Fitting a nanobody to a GIN domain

How does a binder grip a surface of strands and short loops where charged, polar and greasy side chains lie side by side? Covering nonpolar atoms is usually favorable, but a charge or polar group taken out of water needs a new partner. This is the problem posed by the target here, a putative auto-transporter adhesin head GIN domain-containing protein from an unclassified Bacteroidota bacterium. All structures and effects on binding below are a model's predictions, not measurements.

The target sequence, which may be one domain of the protein: MKAKSIFCLAVFAMSVMLLSNCKKDRTKHSREISDAQNIRGIVVEGSWSVYLRQGEQSSAKIEYSAFLDDKIEARVDNDGYLYLKVRRSIGITRDDLKAIVTIPKIEYIKASGASHIHSEGVFEGKANKIELNGASKINSLTYRGNDIDMTLNGASRCNMSGVAERAKIEANGSSEATMPDFTTKTLEIYLNGSSDAFITITERATGKLSGASKLRYRGNADLSGVQLSGASSIQKAE

The starting nanobody: DVQLQASGGGSVQAGGSLRLSCVASQNVDSIPAVGWYRQVPGSQRERVALILADDIEYAGSVEGRFTISRDNAKNSIYLQMNNLKPEDSAVYYCRANLDRPYWGQGTQVTVSS

The predicted pose of the binder on its target:
Amino acid sequence: MKAKSIFCLAVFAMSVMLLSNCKKDRTKHSREISDAQNIRGIVVEGSWSVYLRQGEQSSAKIEYSAFLDDKIEARVDNDGYLYLKVRRSIGITRDDLKAIVTIPKIEYIKASGASHIHSEGVFEGKANKIELNGASKINSLTYRGNDIDMTLNGASRCNMSGVAERAKIEANGSSEATMPDFTTKTLEIYLNGSSDAFITITERATGKLSGASKLRYRGNADLSGVQLSGASSIQKAE
Amino acid sequence: DVQLQASGGGSVQAGGSLRLSCVASQNVDSIPAVGWYRQVPGSQRERVALILADDIEYAGSVEGRFTISRDNAKNSIYLQMNNLKPEDSAVYYCRANLDRPYWGQGTQVTVSS
Repeated sequence: MKAKSIFCLAVFAMSVMLLSNCKKDRTKHSREISDAQNIRGIVVEGSWSVYLRQGEQSSAKIEYSAFLDDKIEARVDNDGYLYLKVRRSIGITRDDLKAIVTIPKIEYIKASGASHIHSEGVFEGKANKIELNGASKINSLTYRGNDIDMTLNGASRCNMSGVAERAKIEANGSSEATMPDFTTKTLEIYLNGSSDAFITITERATGKLSGASKLRYRGNADLSGVQLSGASSIQKAE
Repeated sequence: DVQLQASGGGSVQAGGSLRLSCVASQNVDSIPAVGWYRQVPGSQRERVALILADDIEYAGSVEGRFTISRDNAKNSIYLQMNNLKPEDSAVYYCRANLDRPYWGQGTQVTVSS
């Protein structure tokens, strides 16, 4: 009796799990986001795959698995920020949530959870802010502008290229800014925990490194303004 | 790094067709953005066709005449160019954007009246 009861419960539990997985409708649905004419920034929460392309006419489209139909928030607010959010649901993968966004310029990116952002084109700007939290990632973004502020938290990762006059990077936890093809004249940098950065600097850097963090850099810049503590280090790359 | 090898250019009369090919050093489905650009002397490269996460975009001047495609078994990206016009004459470059942009060498397309 006990052995049969345990086996029946395990088979029943496994059958329920299989039925739950079979019930998830992963048929792709698509919809355009209304009032997307003046997108200035993007706020992403959850496990989205976001694909940005530079283009003159703003637009946003989402593609998602049907089981998420009543769980998605995708809208542009009065200030021009596109919000892409999903209510907590079990079994979401990045193949279930995709956004394709055309935007002429971008002022602000915030990504949280495990969202990935990839882009195509060159994004120009005067002052831009990027915030990555959790396990969020920018896979590729080309920037050309004056000022850029970047904050990376958790285990987030940023891979960018391009140019700036002034860059500020704060990275915490186990975050990484891998940007050897990003050139800035000046850098203000704060790396904490086990965070790393790789960037090209042409004039000077200031800031503080702590913990086991590491700054790698290219260029003939003056890094004497960067304070080191803990097991942190600065290394000039070839 | 992604290596790209472009081919298939040549000379054709207006109204003719050409097919450009670009062989990549890795699976093209794993590359988020692949496309074709073109350049005439003295101008910047312009985007002609783009596949971004399976979404396809064309420049307005080529829409309806050009078709971009990819073949993962051959690690290849194609541009079928139909009803060619003299204005389509340019050096054509394939492009793949993964962690940064990678370019193939150009292939010349010349369309005569």

Residues are numbered sequentially along each chain, not by an antibody scheme. Every substitution is in the binder, and each variant is built on the best design so far and compared with it.

1. What happens with P32G+L52M? The binder's P32, in CDR1, rests against target H118, and its L52, in CDR2, lies on target Y51 and R53. The variant is predicted to bind worse and is set aside. M52 keeps the leucine's partners and adds target L52, S119 and E120, but G32 makes no lasting contact, and binder D54 comes near the like charge of target E63. Losing proline's ring and stiffness may be costly, though the two substitutions cannot be judged separately here.

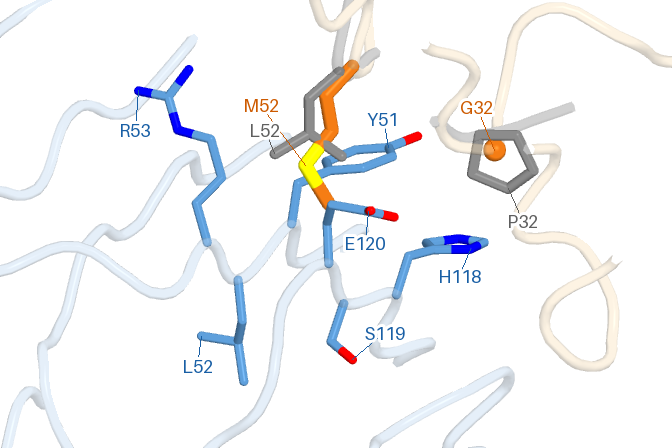
P32G+L52M near target Y51, R53, H118 and E120, with old side chains in gray, new ones in orange and target residues in blue. These views use one predicted model apiece and draw its polar contacts as dashes; a bond that most other predictions lack is treated as absent in the text.

2. How does L52M+R95K fare? Binder L52 again starts on target Y51 and R53, while R95, in CDR3, leans on target E120 and forms a salt bridge with it. Computed binding goes up, and both substitutions are carried forward. M52 touches target Y51, L52, H118, S119 and E120, and K95 keeps the salt bridge, although binder N97 loses its hydrogen bond to E120. The flexible methionine plausibly fills the space better, but this variant alone cannot assign the credit.

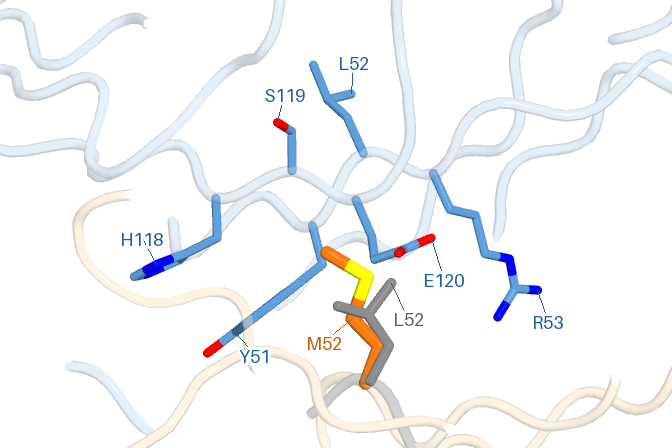
L52M among target Y51, L52, R53, H118, S119 and E120.

3. What does M52V+D99S do? Binder M52 spans the patch from target Y51 to E120, whereas D99, in CDR3, only grazes target N139, S140 and N159. The variant ranks far lower, and the model cannot place it reliably on the target. Shortening the well-connected methionine is the likelier cause, but either change could contribute.

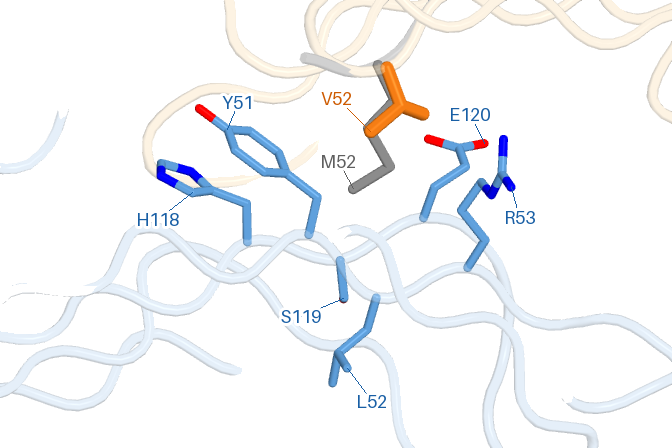
M52V beside target Y51, H118, S119 and E120.

4. What follows from L50Y? The binder's L50, in CDR2, sits against target R53 and E120. Computed binding drops sharply. With no trustworthy arrangement of the complex, there are no new contacts to read. A rigid ring may simply not fit where leucine lies against these two charged side chains.

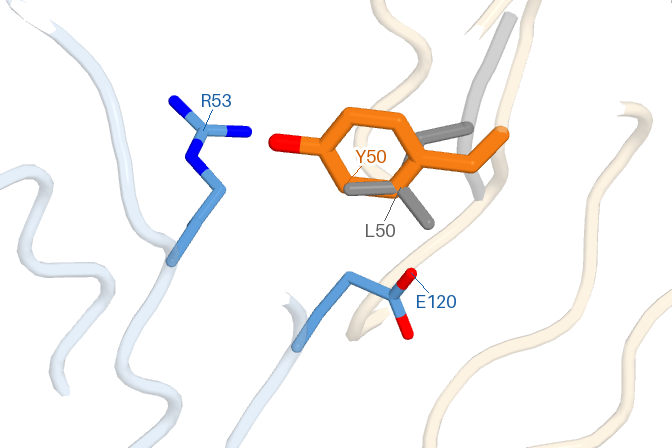
L50Y with target R53 and E120.

5. Is A53L a help or a hindrance? The methyl group of binder A53, in CDR2, touches target Y51 and I100. This variant is predicted to bind much worse. Leucine keeps both partners and reaches target K98, and binder N97 regains its bond to E120, but M52 loses target H118. The extra bulk probably nudges CDR2 out of its seat, at a cost the added contacts do not repay.

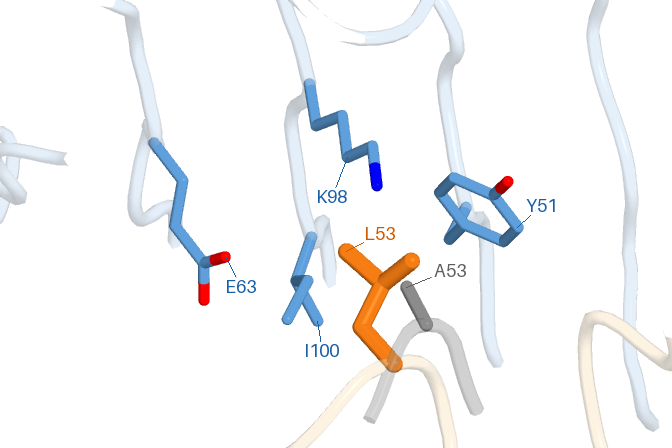
A53L near target Y51, K98 and I100.

6. What comes of M52R? It puts a positive charge in place of the binder methionine that touches target Y51, L52, H118, S119 and E120. The variant ranks far lower. The nanobody docks differently, with R52 forming a salt bridge to target E107, bonding to the backbone of D79 and pressing against the like-charged R40. The move suggests that the original patch accommodates a neutral chain much more readily than arginine's charged tip.

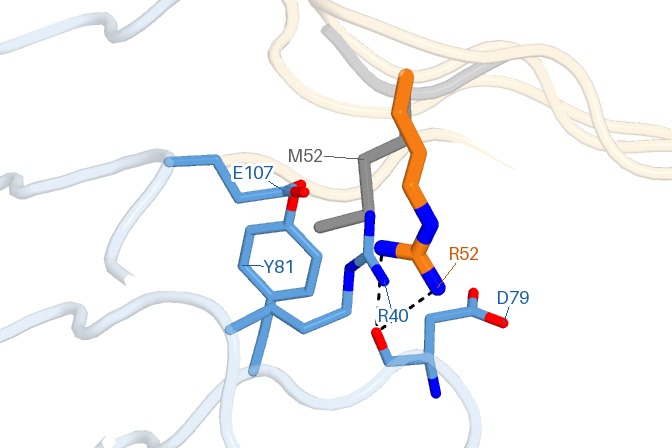
M52R near target R40, D79 and E107, with the old binder laid onto the new pose.

7. What about M52V alone? Valine replaces the binder's long contact across target Y51 to E120, and this time D99 is untouched. Computed binding falls steeply, and the model finds no dependable placement. This substitution is therefore enough to account for the loss in variant 3. Valine is hydrophobic, but probably too short and too branched to cover the patch.

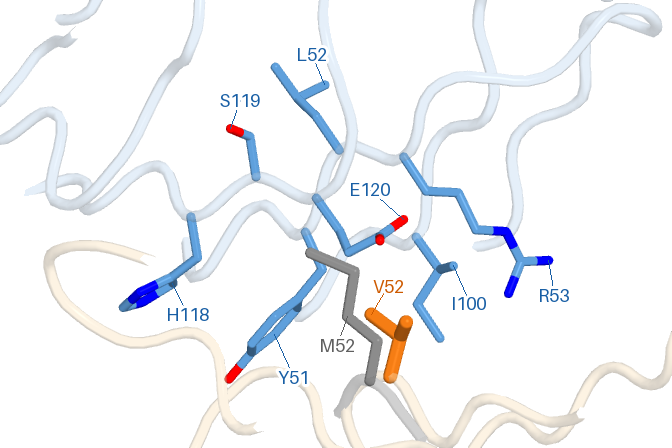
M52V shown with target Y51, R53, I100, H118 and E120.

8. How does M52L compare? It restores the starting leucine while keeping K95, removing the methionine that reaches target H118, S119 and E120. The variant is predicted to bind worse. Leucine touches only target Y51 and R53. This isolates a benefit of methionine, most likely its longer, unbranched reach, while the worth of K95 itself stays unsettled.

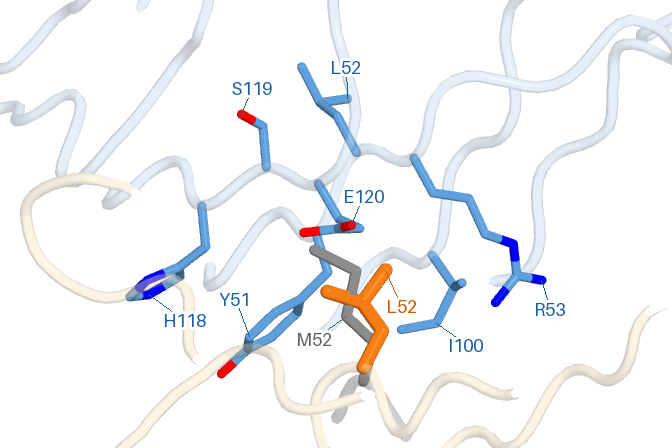
M52L among target Y51, R53, H118, S119 and E120.

9. Does L98K matter? Binder L98, in CDR3, just brushes target N139 and S140. Computed binding is about the same, so the leucine stays. Lysine skims the same residues just as lightly. A side chain that faces mostly water can often switch from greasy to charged with little effect, which seems to be the case here.

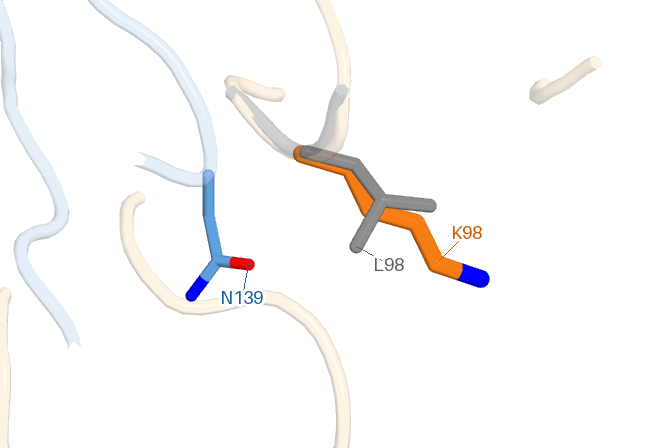
L98K beside target N139.

10. Where does A53F lead? An aromatic ring replaces the binder alanine that rests on target Y51 and I100. The variant ranks far lower. F53 adds target S49 and K98 to those partners, and binder A33 and M52 gain contacts too. However, binder L50 comes away from target R53 and E120, and framework R47 loses its hydrogen bond to the target Q54 backbone while nearing the positive R53. As with leucine, bulk here appears to displace the neighbors.

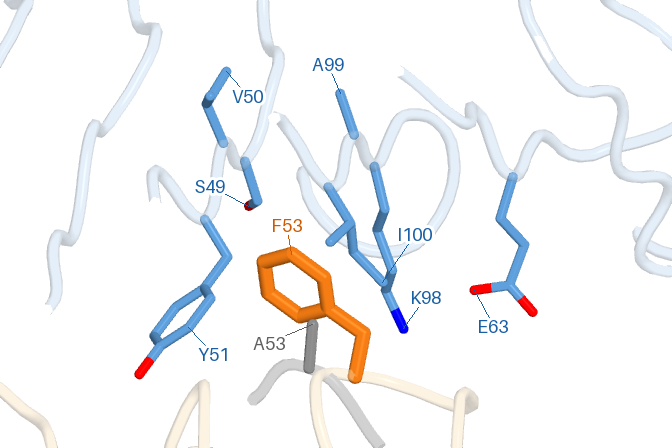
A53F near target S49, Y51, K98 and I100.

11. What is the effect of D55W+K95R? Binder D55, in CDR2, forms salt bridges with target R53 and K61, and K95 forms one with target E120. Computed binding goes down a long way. W55 lies against target R53, I100 and V101, R95 keeps its bridge, and binder N97 bonds to E120 again. Meanwhile binder Y37 and R47 lose their hydrogen bonds to target E120 and Q54, and L50 leaves R53. Trading an acid for a bulky ring is the likelier culprit, since the starting design tolerates R95, but neither change is isolated.

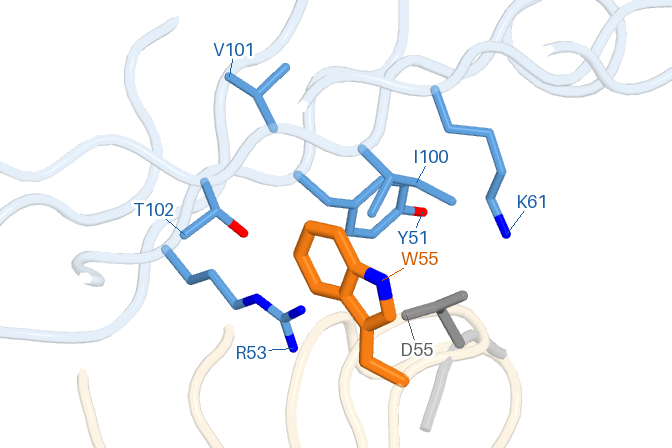
D55W with target R53, K61, I100 and V101.

12. What does N97D change? The binder's N97, in CDR3, hydrogen-bonds to the backbone of target S119. The variant ranks about level, and asparagine is retained. Aspartate gives up that bond and sits against target E120, another negative charge. Both changes look unfavorable, so the contacts do not explain the even result.

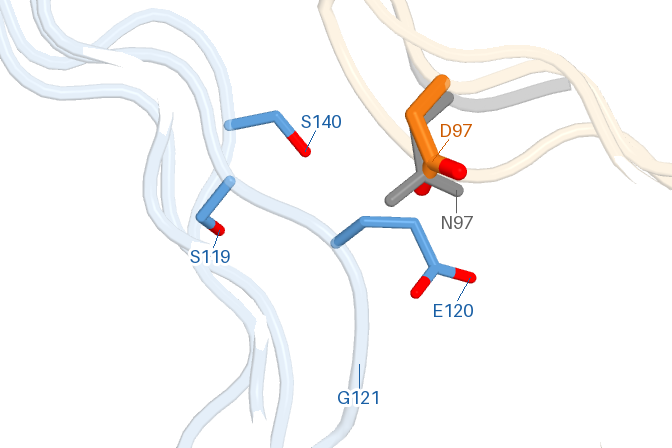
N97D beside target S119, E120 and S140.

13. And N97H? A ring replaces the same binder amide that bonds to the target S119 backbone. This variant is predicted to bind worse. H97 keeps that bond, adds one to target S140 and leans on E120, but binder M52 loses target H118. Since the asparagine-sized aspartate is tolerated, size may count for more than hydrogen bonding at this position.

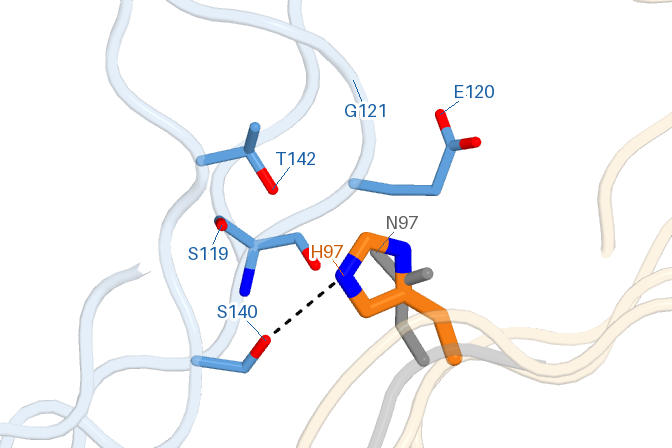
N97H near target S119, E120, S140 and T142.

14. How does A53V turn out? It is a smaller enlargement of the binder alanine that touches target Y51 and I100. Computed binding again drops sharply. Valine touches only Y51, and although binder P32 gains that tyrosine, L50 loses target R53 and M52 loses H118. Valine, leucine and phenylalanine all fare poorly, which suggests there is little room beyond a methyl group.

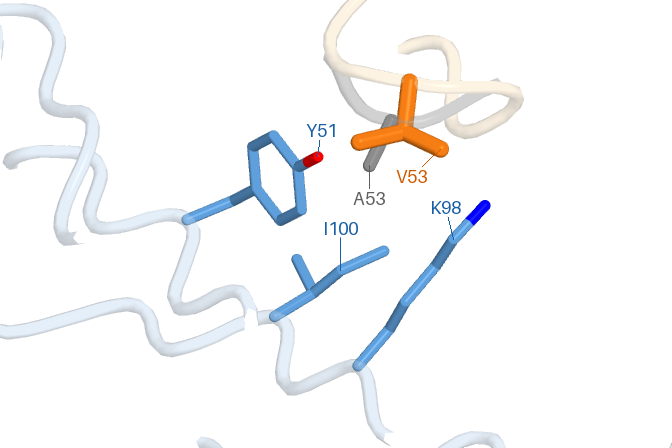
A53V with target Y51, K98 and I100.

15. What does P101N do? Binder P101, in CDR3, makes only glancing contact with target S140, T142 and S161. The variant ranks higher and becomes the best design so far. N101 hydrogen-bonds to target T142, and the backbone of binder D99 now bonds to that of target S140. Elsewhere, binder M52 trades target L52 for R53, L50 leaves R53, and R100 loses its salt bridge to target D181. An amide suits this hydroxyl-rich edge, and removing proline may also let the loop settle against it.

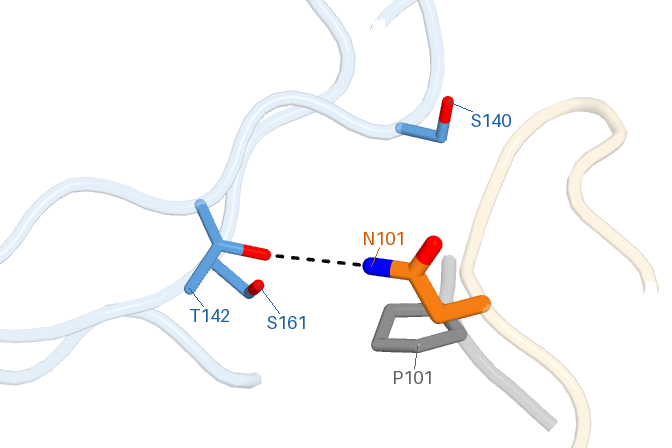
P101N near target S140, T142 and S161.

16. What happens with L50H? Binder L50 now rests on target E120 alone. The variant is predicted to bind much worse, and no convincing complex emerges. Histidine could in principle hydrogen-bond to glutamate, yet it does as poorly as tyrosine did. This spot may need leucine's nonpolar, non-aromatic shape.

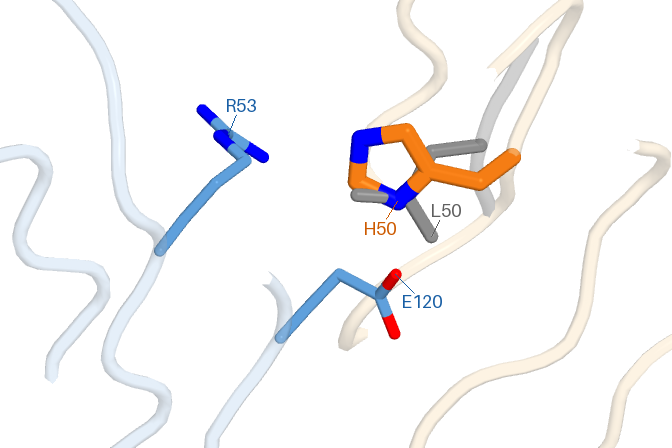
L50H with target R53 and E120.

17. How does E57Y fare? Binder E57, in CDR2, forms a salt bridge with target R53. Computed binding goes up, and the substitution is kept. Y57 lies against R53, as do binder L50 and R47, the latter despite its like charge. Binder M52 loses R53, and A53 loses target I100. Aromatic rings pair well with arginine's flat, charged end, and such a contact may be worth more than an exposed salt bridge weakened by water.

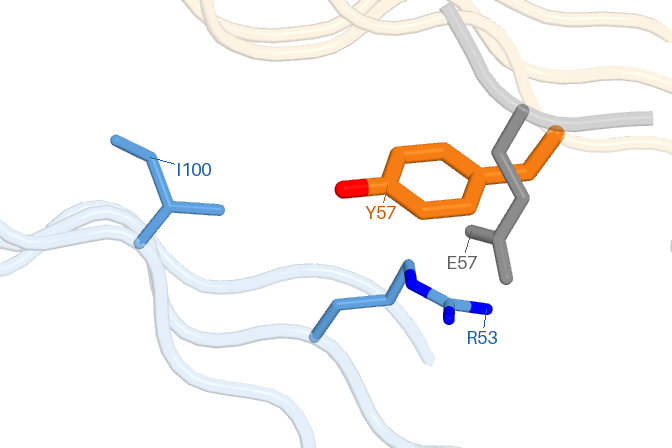
E57Y beside target R53 and I100.

The best design overall carries L52M+E57Y+R95K+P101N. It is predicted to bind far better than the starting nanobody, and its interface is modelled with confidence.

Its sequence: DVQLQASGGGSVQAGGSLRLSCVASQNVDSIPAVGWYRQVPGSQRERVALIMADDIYYAGSVEGRFTISRDNAKNSIYLQMNNLKPEDSAVYYCKANLDRNYWGQGTQVTVSS

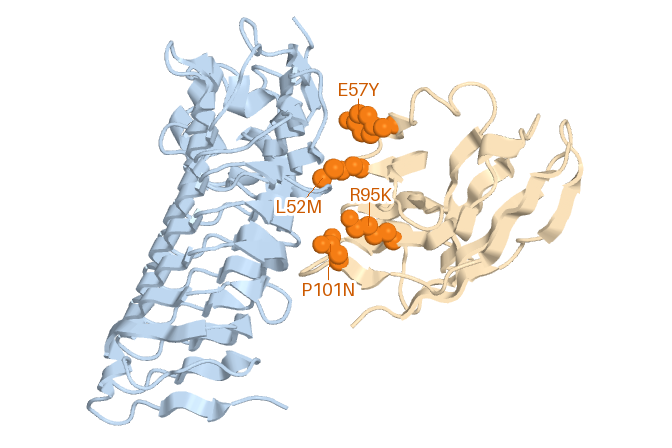
The whole final complex, with the target in pale blue, the binder in pale orange and the side chains that differ from the start as orange spheres.

What, then, does this target want? The predictions favor a binder organized around target Y51, R53 and E120. E120 takes a hydrogen bond from binder Y37 and salt bridges from R47 and K95. Y51 is covered by binder P32, M52 and A53, with P32 also touching target H118. R53 is met by leucine at binder position 50 and tyrosine at 57, while the acid at 55 pairs with target K61. Position 52 does best with a long, flexible, neutral chain, and position 53 with alanine. Along the polar edge, small amides at binder 97 and 101 bond to the target S119 backbone and T142, while position 98 accepts leucine or lysine.

The predictions disfavor rings at binder positions 50 and 97, larger side chains at 53, and branched or positively charged ones at 52. Glycine at 32 and tryptophan at 55 are also suspect, though each appears only alongside another substitution. Above all, the modelled results favor side chains that fit without disturbing their neighbors, since several variants gain contacts at the substituted position and still rank lower.